A binder at this site has to meet several kinds of chemistry at once. The target, the N-terminal domain of a bacterial UDP-glucose/GDP-mannose dehydrogenase family protein, presents a glutamate-rich helix with a small alanine at its end and, nearby, exposed backbone groups and an aspartate. Burying these polar groups is costly unless the binder replaces the water they lose.

The target sequence is: MSITVAGTGYVGLVTGVCLAELGHQVTCIDIQEEKIETLQAGHSPIYEPGLEPLLQNNLSSGRLDFTTDSQSAHK

The starting antibody Fv is: VH: QVQLVQSGAEVKKPGASVKVSCKASGFTSNVYVIHWVRQAPGQRLEWMGWILFNKGYTIYDAKFQGRVTITRDTSASTAYMELSSLRSEDTAVYYCARVNYRTRGFNVWGQGTLVTVSS VL: DIVMTQSPDSLAVSLGERATINCKSSQSLLNIARGKNLLAWYQQKPGQPPKLLIYWASSRESGVPDRFSGSGSGTDFTLTISSLQAEDVAVYYCKQGNLYVTFGGGTKVEIK

Numbering runs sequentially along each chain, with no antibody scheme applied. All structures here are computed models, and all binding outcomes are predictions drawn from them.

## Round 1: light-chain 32 and 99

Predicted binding for the variant with light-chain I32T and L99I is weaker than for the starting design. T32 adds a hydrogen bond to the backbone of target G62. I99 stays against target A41 but trades Q56 for L59, while light-chain N98 loses its bond to the L59 backbone. The new polar contact apparently does not pay for this rearrangement.

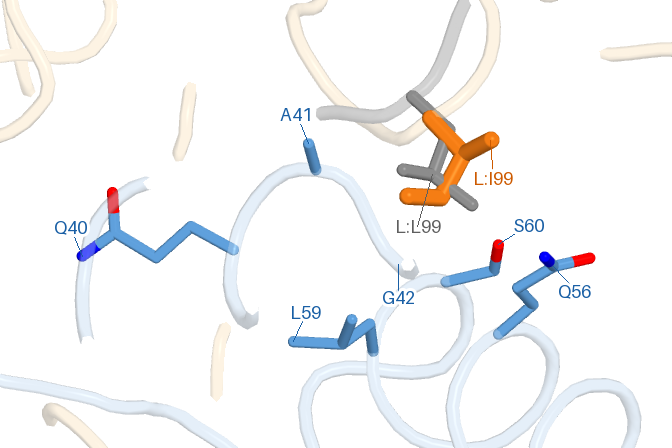
Light-chain L99I near target A41, Q56 and L59, with the old side chain gray, the new one orange and target residues blue. Here and below, any dashes link polar atoms that lie close in one sampled model; the text counts only contacts that most of the models share.

## Round 2: heavy-chain 32, 101 and 104

Consider heavy-chain Y32A, Y101G and R104E. Predicted affinity falls sharply, and no reliable complex emerges. Y32 only grazes target E37, but Y101 lies across target E33, I36, E37 and T68, and R104 pairs with target D65. Removing that ring and facing the aspartate with a like charge are both plausible causes.

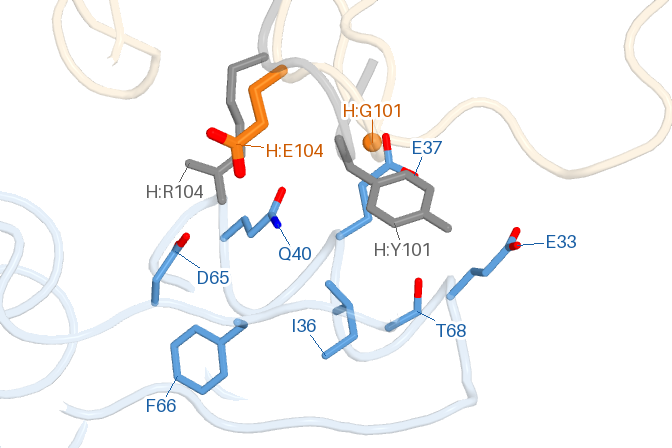
Heavy-chain Y101G and R104E, overlaid on the earlier pose, near target E33, E37, Q40 and D65.

## Round 3: heavy-chain 57 and 101

Heavy-chain Y57W and Y101H leave an about equally good binder in the model. W57 gives up a hydrogen bond to target Q56 but spreads over A41, G42, H43 and Q56. H101 retains the bonds to target E33 and Q40 while losing touch with I36 and T68. Gains and losses may cancel, and the starting design stays.

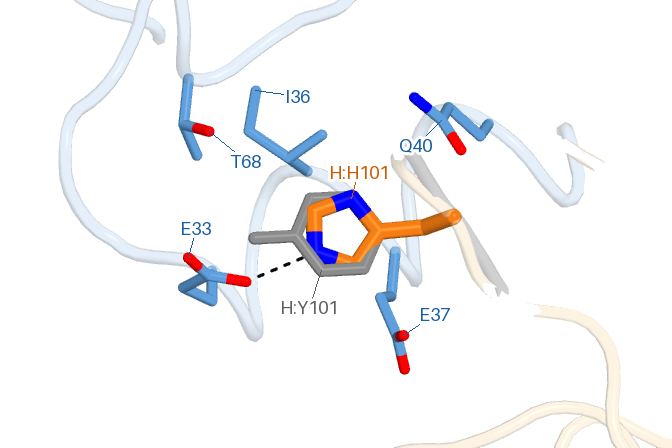
Heavy-chain Y101H among target E33, I36, E37, Q40 and T68.

## Round 4: heavy-chain 29 and 33

With heavy-chain S29R and V33R, predicted binding improves. Where S29 hydrogen-bonds to target E34, R29 forms salt bridges with E33 and E37. R33 rests on target A41, which valine hardly reaches. Added positive charge likely suits this acidic helix, although heavy-chain R102 loses its bond to target T68. Both substitutions carry forward.

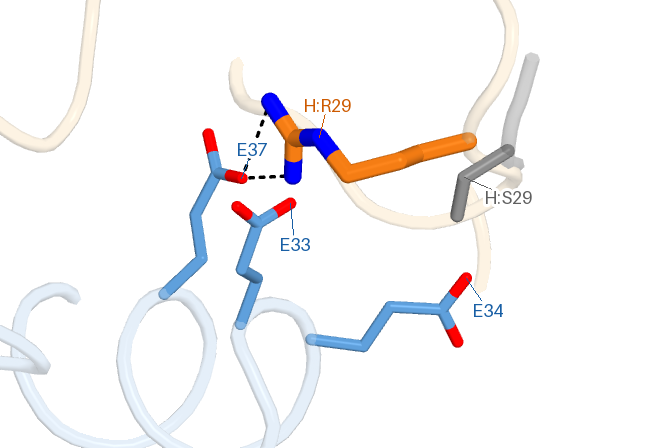
Heavy-chain S29R beside target E33, E34 and E37.

## Round 5: heavy-chain 55, 57 and 99

The next substitutions are heavy-chain K55E, Y57R and V99N, and the predicted outcome is an improvement. Positions 55 and 57 still lie against target H43, the tyrosine's bond to target Q56 disappears, and position 99 remains marginal. Elsewhere, heavy-chain V31 reaches target E37 and light-chain R34 bonds to target S72. These contacts single out no cause, and all three substitutions are kept.

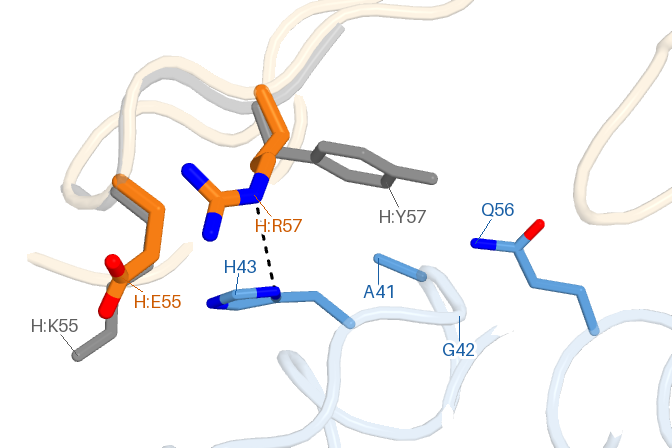
Heavy-chain Y57R and K55E near target H43 and Q56.

## Round 6: heavy-chain 32 and light-chain 32

After heavy-chain Y32A and light-chain I32G, the binder is predicted to bind tighter. Heavy-chain 32 is peripheral either way. Light-chain G32 gives up contact with target Q25 but keeps its backbone bond to G62, against which light-chain N31 now settles. Heavy-chain N54 gains a bond to target E34 as heavy-chain V31 loses its helix contacts. Smaller residues may let the loops seat better, and both join the best design so far.

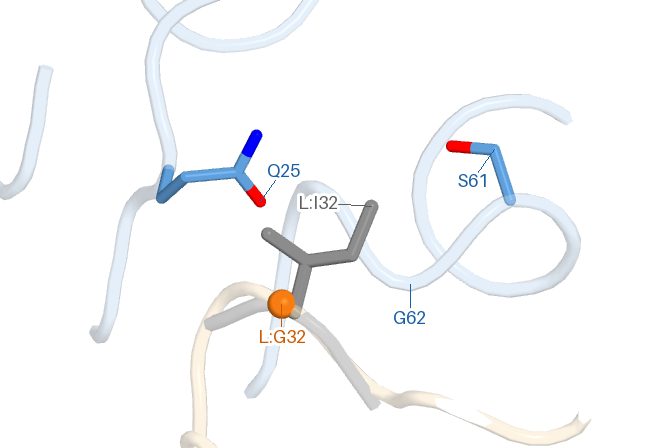
Light-chain I32G near target Q25, S61 and G62.

## Round 7: heavy-chain 30 and light-chain 98

Modelled binding for the heavy-chain N30Y, light-chain N98G variant is weaker than for the best design so far. Y30 turns a glancing contact into packing against target E33, E34 and E37, plus a bond to the E33 backbone. However, G98 cannot make the asparagine's bond to the target Q40 backbone, and heavy-chain R57 loses a bond to target H43. These losses may outweigh the added surface.

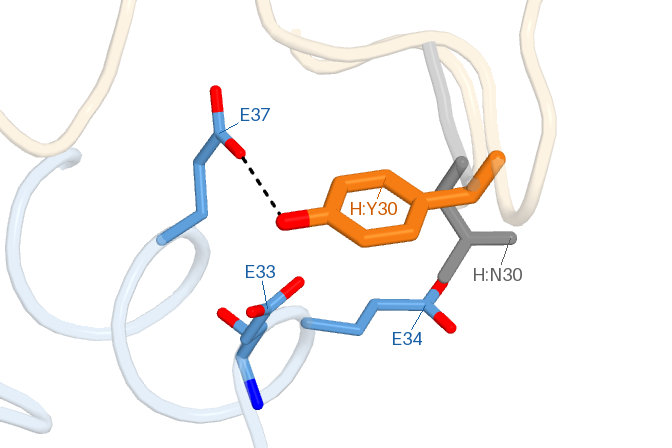
Heavy-chain N30Y against target E33, E34 and E37.

## Round 8: heavy-chain 52 and 55

Take heavy-chain L52F and E55G. Predicted affinity is lowered. F52 adds target E37 to the leucine's contacts with T38, A41 and H43, but G55 leaves H43 and heavy-chain N54 loses its bond to target E34. Either the bulkier ring or the missing side chain could unsettle this loop.

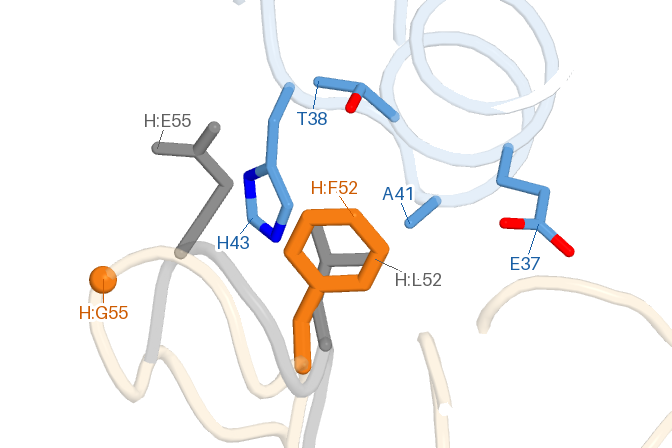
Heavy-chain L52F and E55G near target E37, T38, A41 and H43.

## Round 9: heavy-chain 52 and light-chain 35

Heavy-chain L52N and light-chain G35S make a far weaker binder in the prediction, with no dependable pose. G35 only brushes target K75, whereas L52 covers target T38, A41 and H43. A polar amide probably suits that patch poorly, though serine could also disturb the light-chain loop.

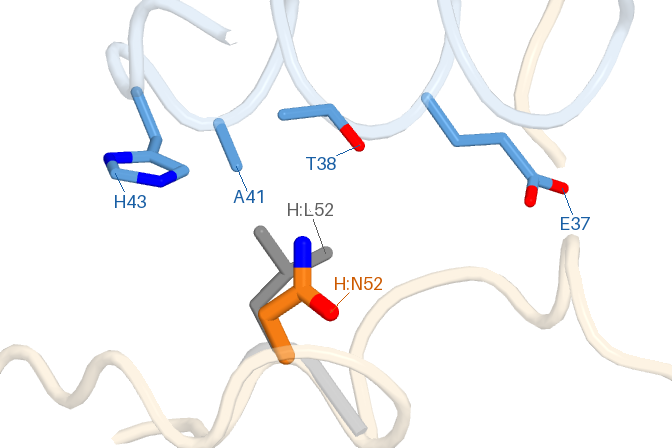
Heavy-chain L52N, overlaid on the earlier pose, near target T38, A41 and H43.

## Round 10: light-chain 32 and 56

With light-chain G32K and W56D, predicted binding weakens. K32 keeps the backbone bond to target G62 and restores contact with Q25. D56 replaces a faint touch on target D65 with no lasting contact. Placing an acid near that aspartate may hurt, as may losing the glycine's flexibility.

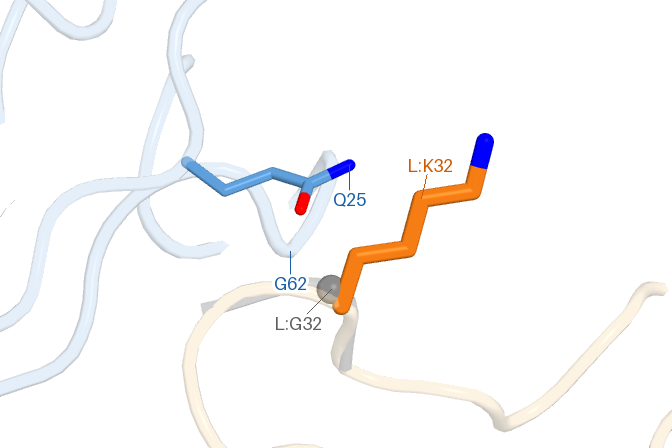
Light-chain G32K beside target Q25 and G62.

## Round 11: light-chain 33 and 56

Light-chain A33G and W56Y come next, and the computed outcome is essentially no change. G33 keeps the backbone bond to target T27 but loses those contacts alanine makes with G62, L64 and D65, and Y56 stays clear of the target. New bonds from light-chain N31 to target D65 and light-chain G32 to target Q25 may compensate. Neither substitution is kept.

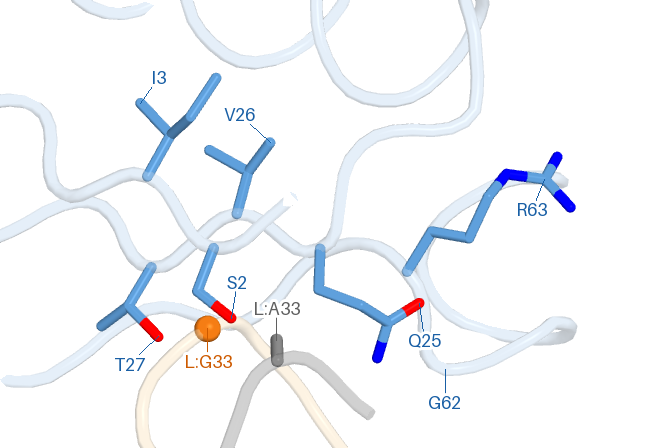
Light-chain A33G near target Q25, T27 and G62.

## Round 12: heavy-chain 33 and light-chain 31

After heavy-chain R33D and light-chain N31H, the binder is expected to bind much more loosely, and its placement is uncertain. R33 sits on target A41, so aspartate would bring negative charge close to the acidic helix. Histidine might also crowd target G62, where N31 fits.

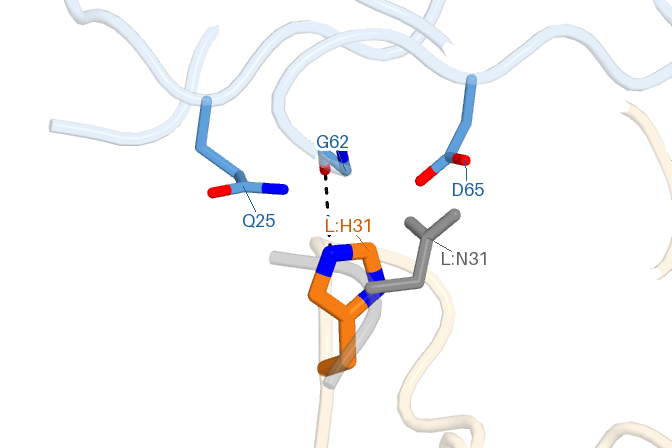
Light-chain N31H near target Q25, G62 and D65.

## Round 13: heavy-chain 32 and 50, light-chain 99

Predicted binding strength for the variant with heavy-chain A32R and W50V and light-chain L99N is far below that of the best design so far. No trustworthy complex forms. A32 is marginal, but W50 and L99 both enclose target A41. Shrinking one and making the other polar plausibly strips away its nonpolar cover.

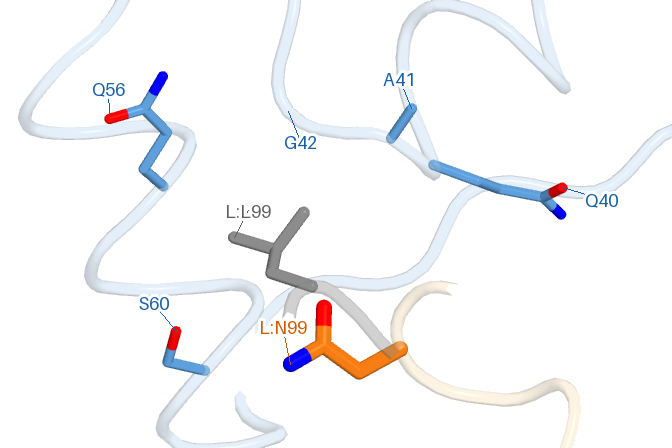
Light-chain L99N near target Q40, A41 and Q56.

## Round 14: heavy-chain 50 and 104, light-chain 32

Consider heavy-chain W50F and R104H with light-chain G32I. Modelled affinity drops. F50 still meets target A41, and I32 regains target Q25. The shorter, mostly neutral H104 touches target Q40 but loses both the hydrogen bond to it and the salt bridge to D65. That is the clearest loss, though undoing the glycine may contribute.

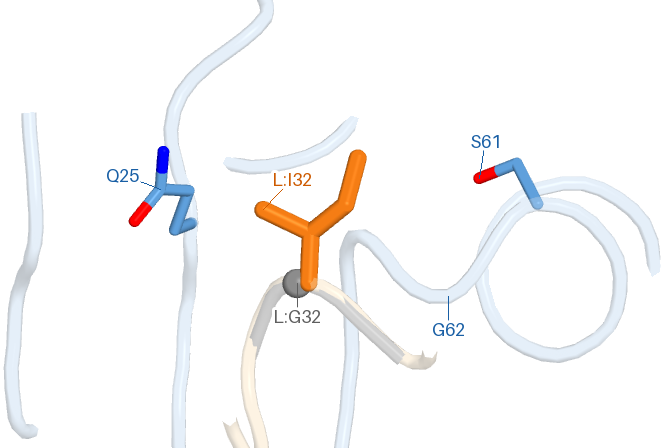
Light-chain G32I near target Q25, S61 and G62.

## Round 15: heavy-chain 29 and light-chain 35

Heavy-chain R29K and light-chain G35A leave predicted binding about where it was. K29 preserves the salt bridge to target E33 without the arginine's packing, and A35 loses only a slight touch on target K75. Charge seems to matter more than shape at heavy-chain 29. The best design so far is unchanged.

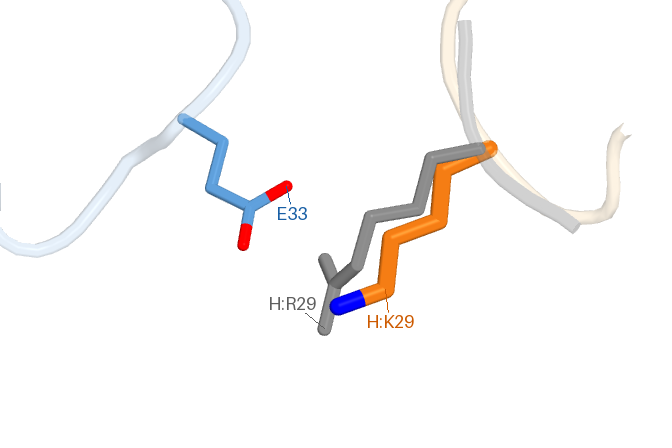
Heavy-chain R29K beside target E33.

## Round 16: heavy-chain 29 and light-chain 99

With heavy-chain R29A and light-chain L99Y, predicted binding weakens greatly and no convincing pose remains. Alanine cannot pair with target E33, and tyrosine may be too large for the leucine's place between target A41 and Q56. Their effects cannot be separated.

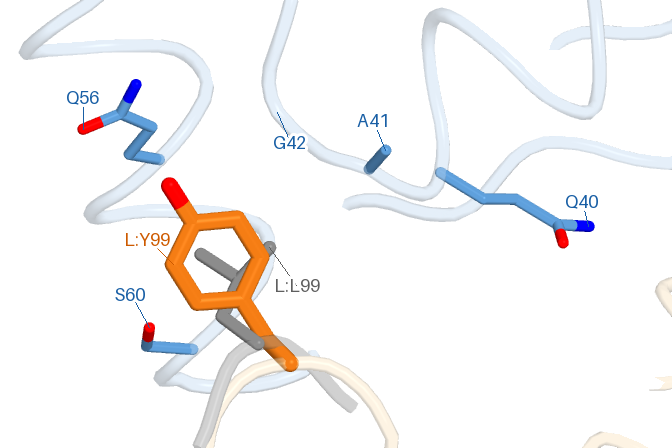
Light-chain L99Y, overlaid on the earlier pose, near target Q40, A41 and Q56.

## Round 17: light-chain 32 and 33

The substitutions are light-chain G32S and A33L, and the predicted outcome is a steep decline. S32 bonds to target Q25, and L33 lies against Q25, V26 and R63 through D65. Yet both positions lose their backbone bonds to target G62, and position 33 loses its bond to T27. The larger side chains probably hold the loop away from its backbone partners.

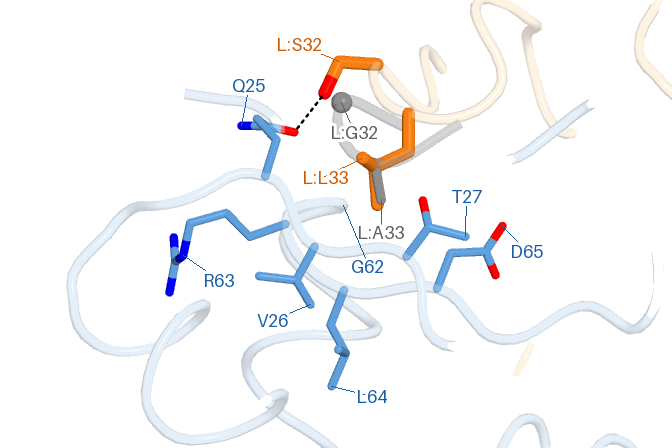
Light-chain A33L and G32S near target Q25, T27, G62 and D65.

## The resulting design

The best design overall comes from round 6 and carries heavy-chain S29R, Y32A, V33R, K55E, Y57R and V99N with light-chain I32G. It is predicted to bind far better than the start, with a confidently modelled interface.

Its sequence is: VH: QVQLVQSGAEVKKPGASVKVSCKASGFTRNVARIHWVRQAPGQRLEWMGWILFNEGRTIYDAKFQGRVTITRDTSASTAYMELSSLRSEDTAVYYCARNNYRTRGFNVWGQGTLVTVSS VL: DIVMTQSPDSLAVSLGERATINCKSSQSLLNGARGKNLLAWYQQKPGQPPKLLIYWASSRESGVPDRFSGSGSGTDFTLTISSLQAEDVAVYYCKQGNLYVTFGGGTKVEIK

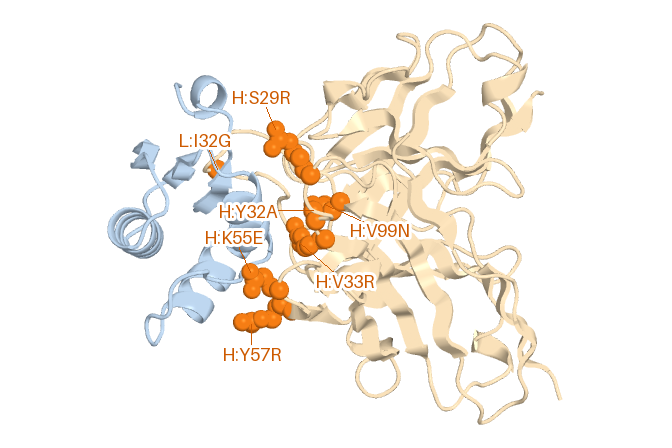
The whole final complex, with the target pale blue, the binder pale orange and side chains that differ from the start as orange spheres.

## What the target wants

Every round combines substitutions, so preferences at single positions are inferences. The predictions favor positive charge facing the target's acids: arginine or lysine at heavy-chain 29 for E33, arginine at heavy-chain 104 for D65 and Q40, and arginine at light-chain 34 for D65. In the final model, heavy-chain R57 also pairs with target E52 and bonds to H43.

Around target A41, they favor close-fitting cover from heavy-chain R33, W50 and L52 and light-chain L99. A ring at heavy-chain 101 lies along the helix, and asparagines at heavy-chain 54 and light-chain 98 bond to target E34 and the Q40 backbone. Small residues at light-chain 32 and 33 let that loop's backbone reach target G62 and T27.

The predictions argue against acids at heavy-chain 33 or 104, polar replacements for the two leucines, and bulk at light-chain 33. Extra packing is not favored when it comes at the cost of backbone hydrogen bonds or salt bridges.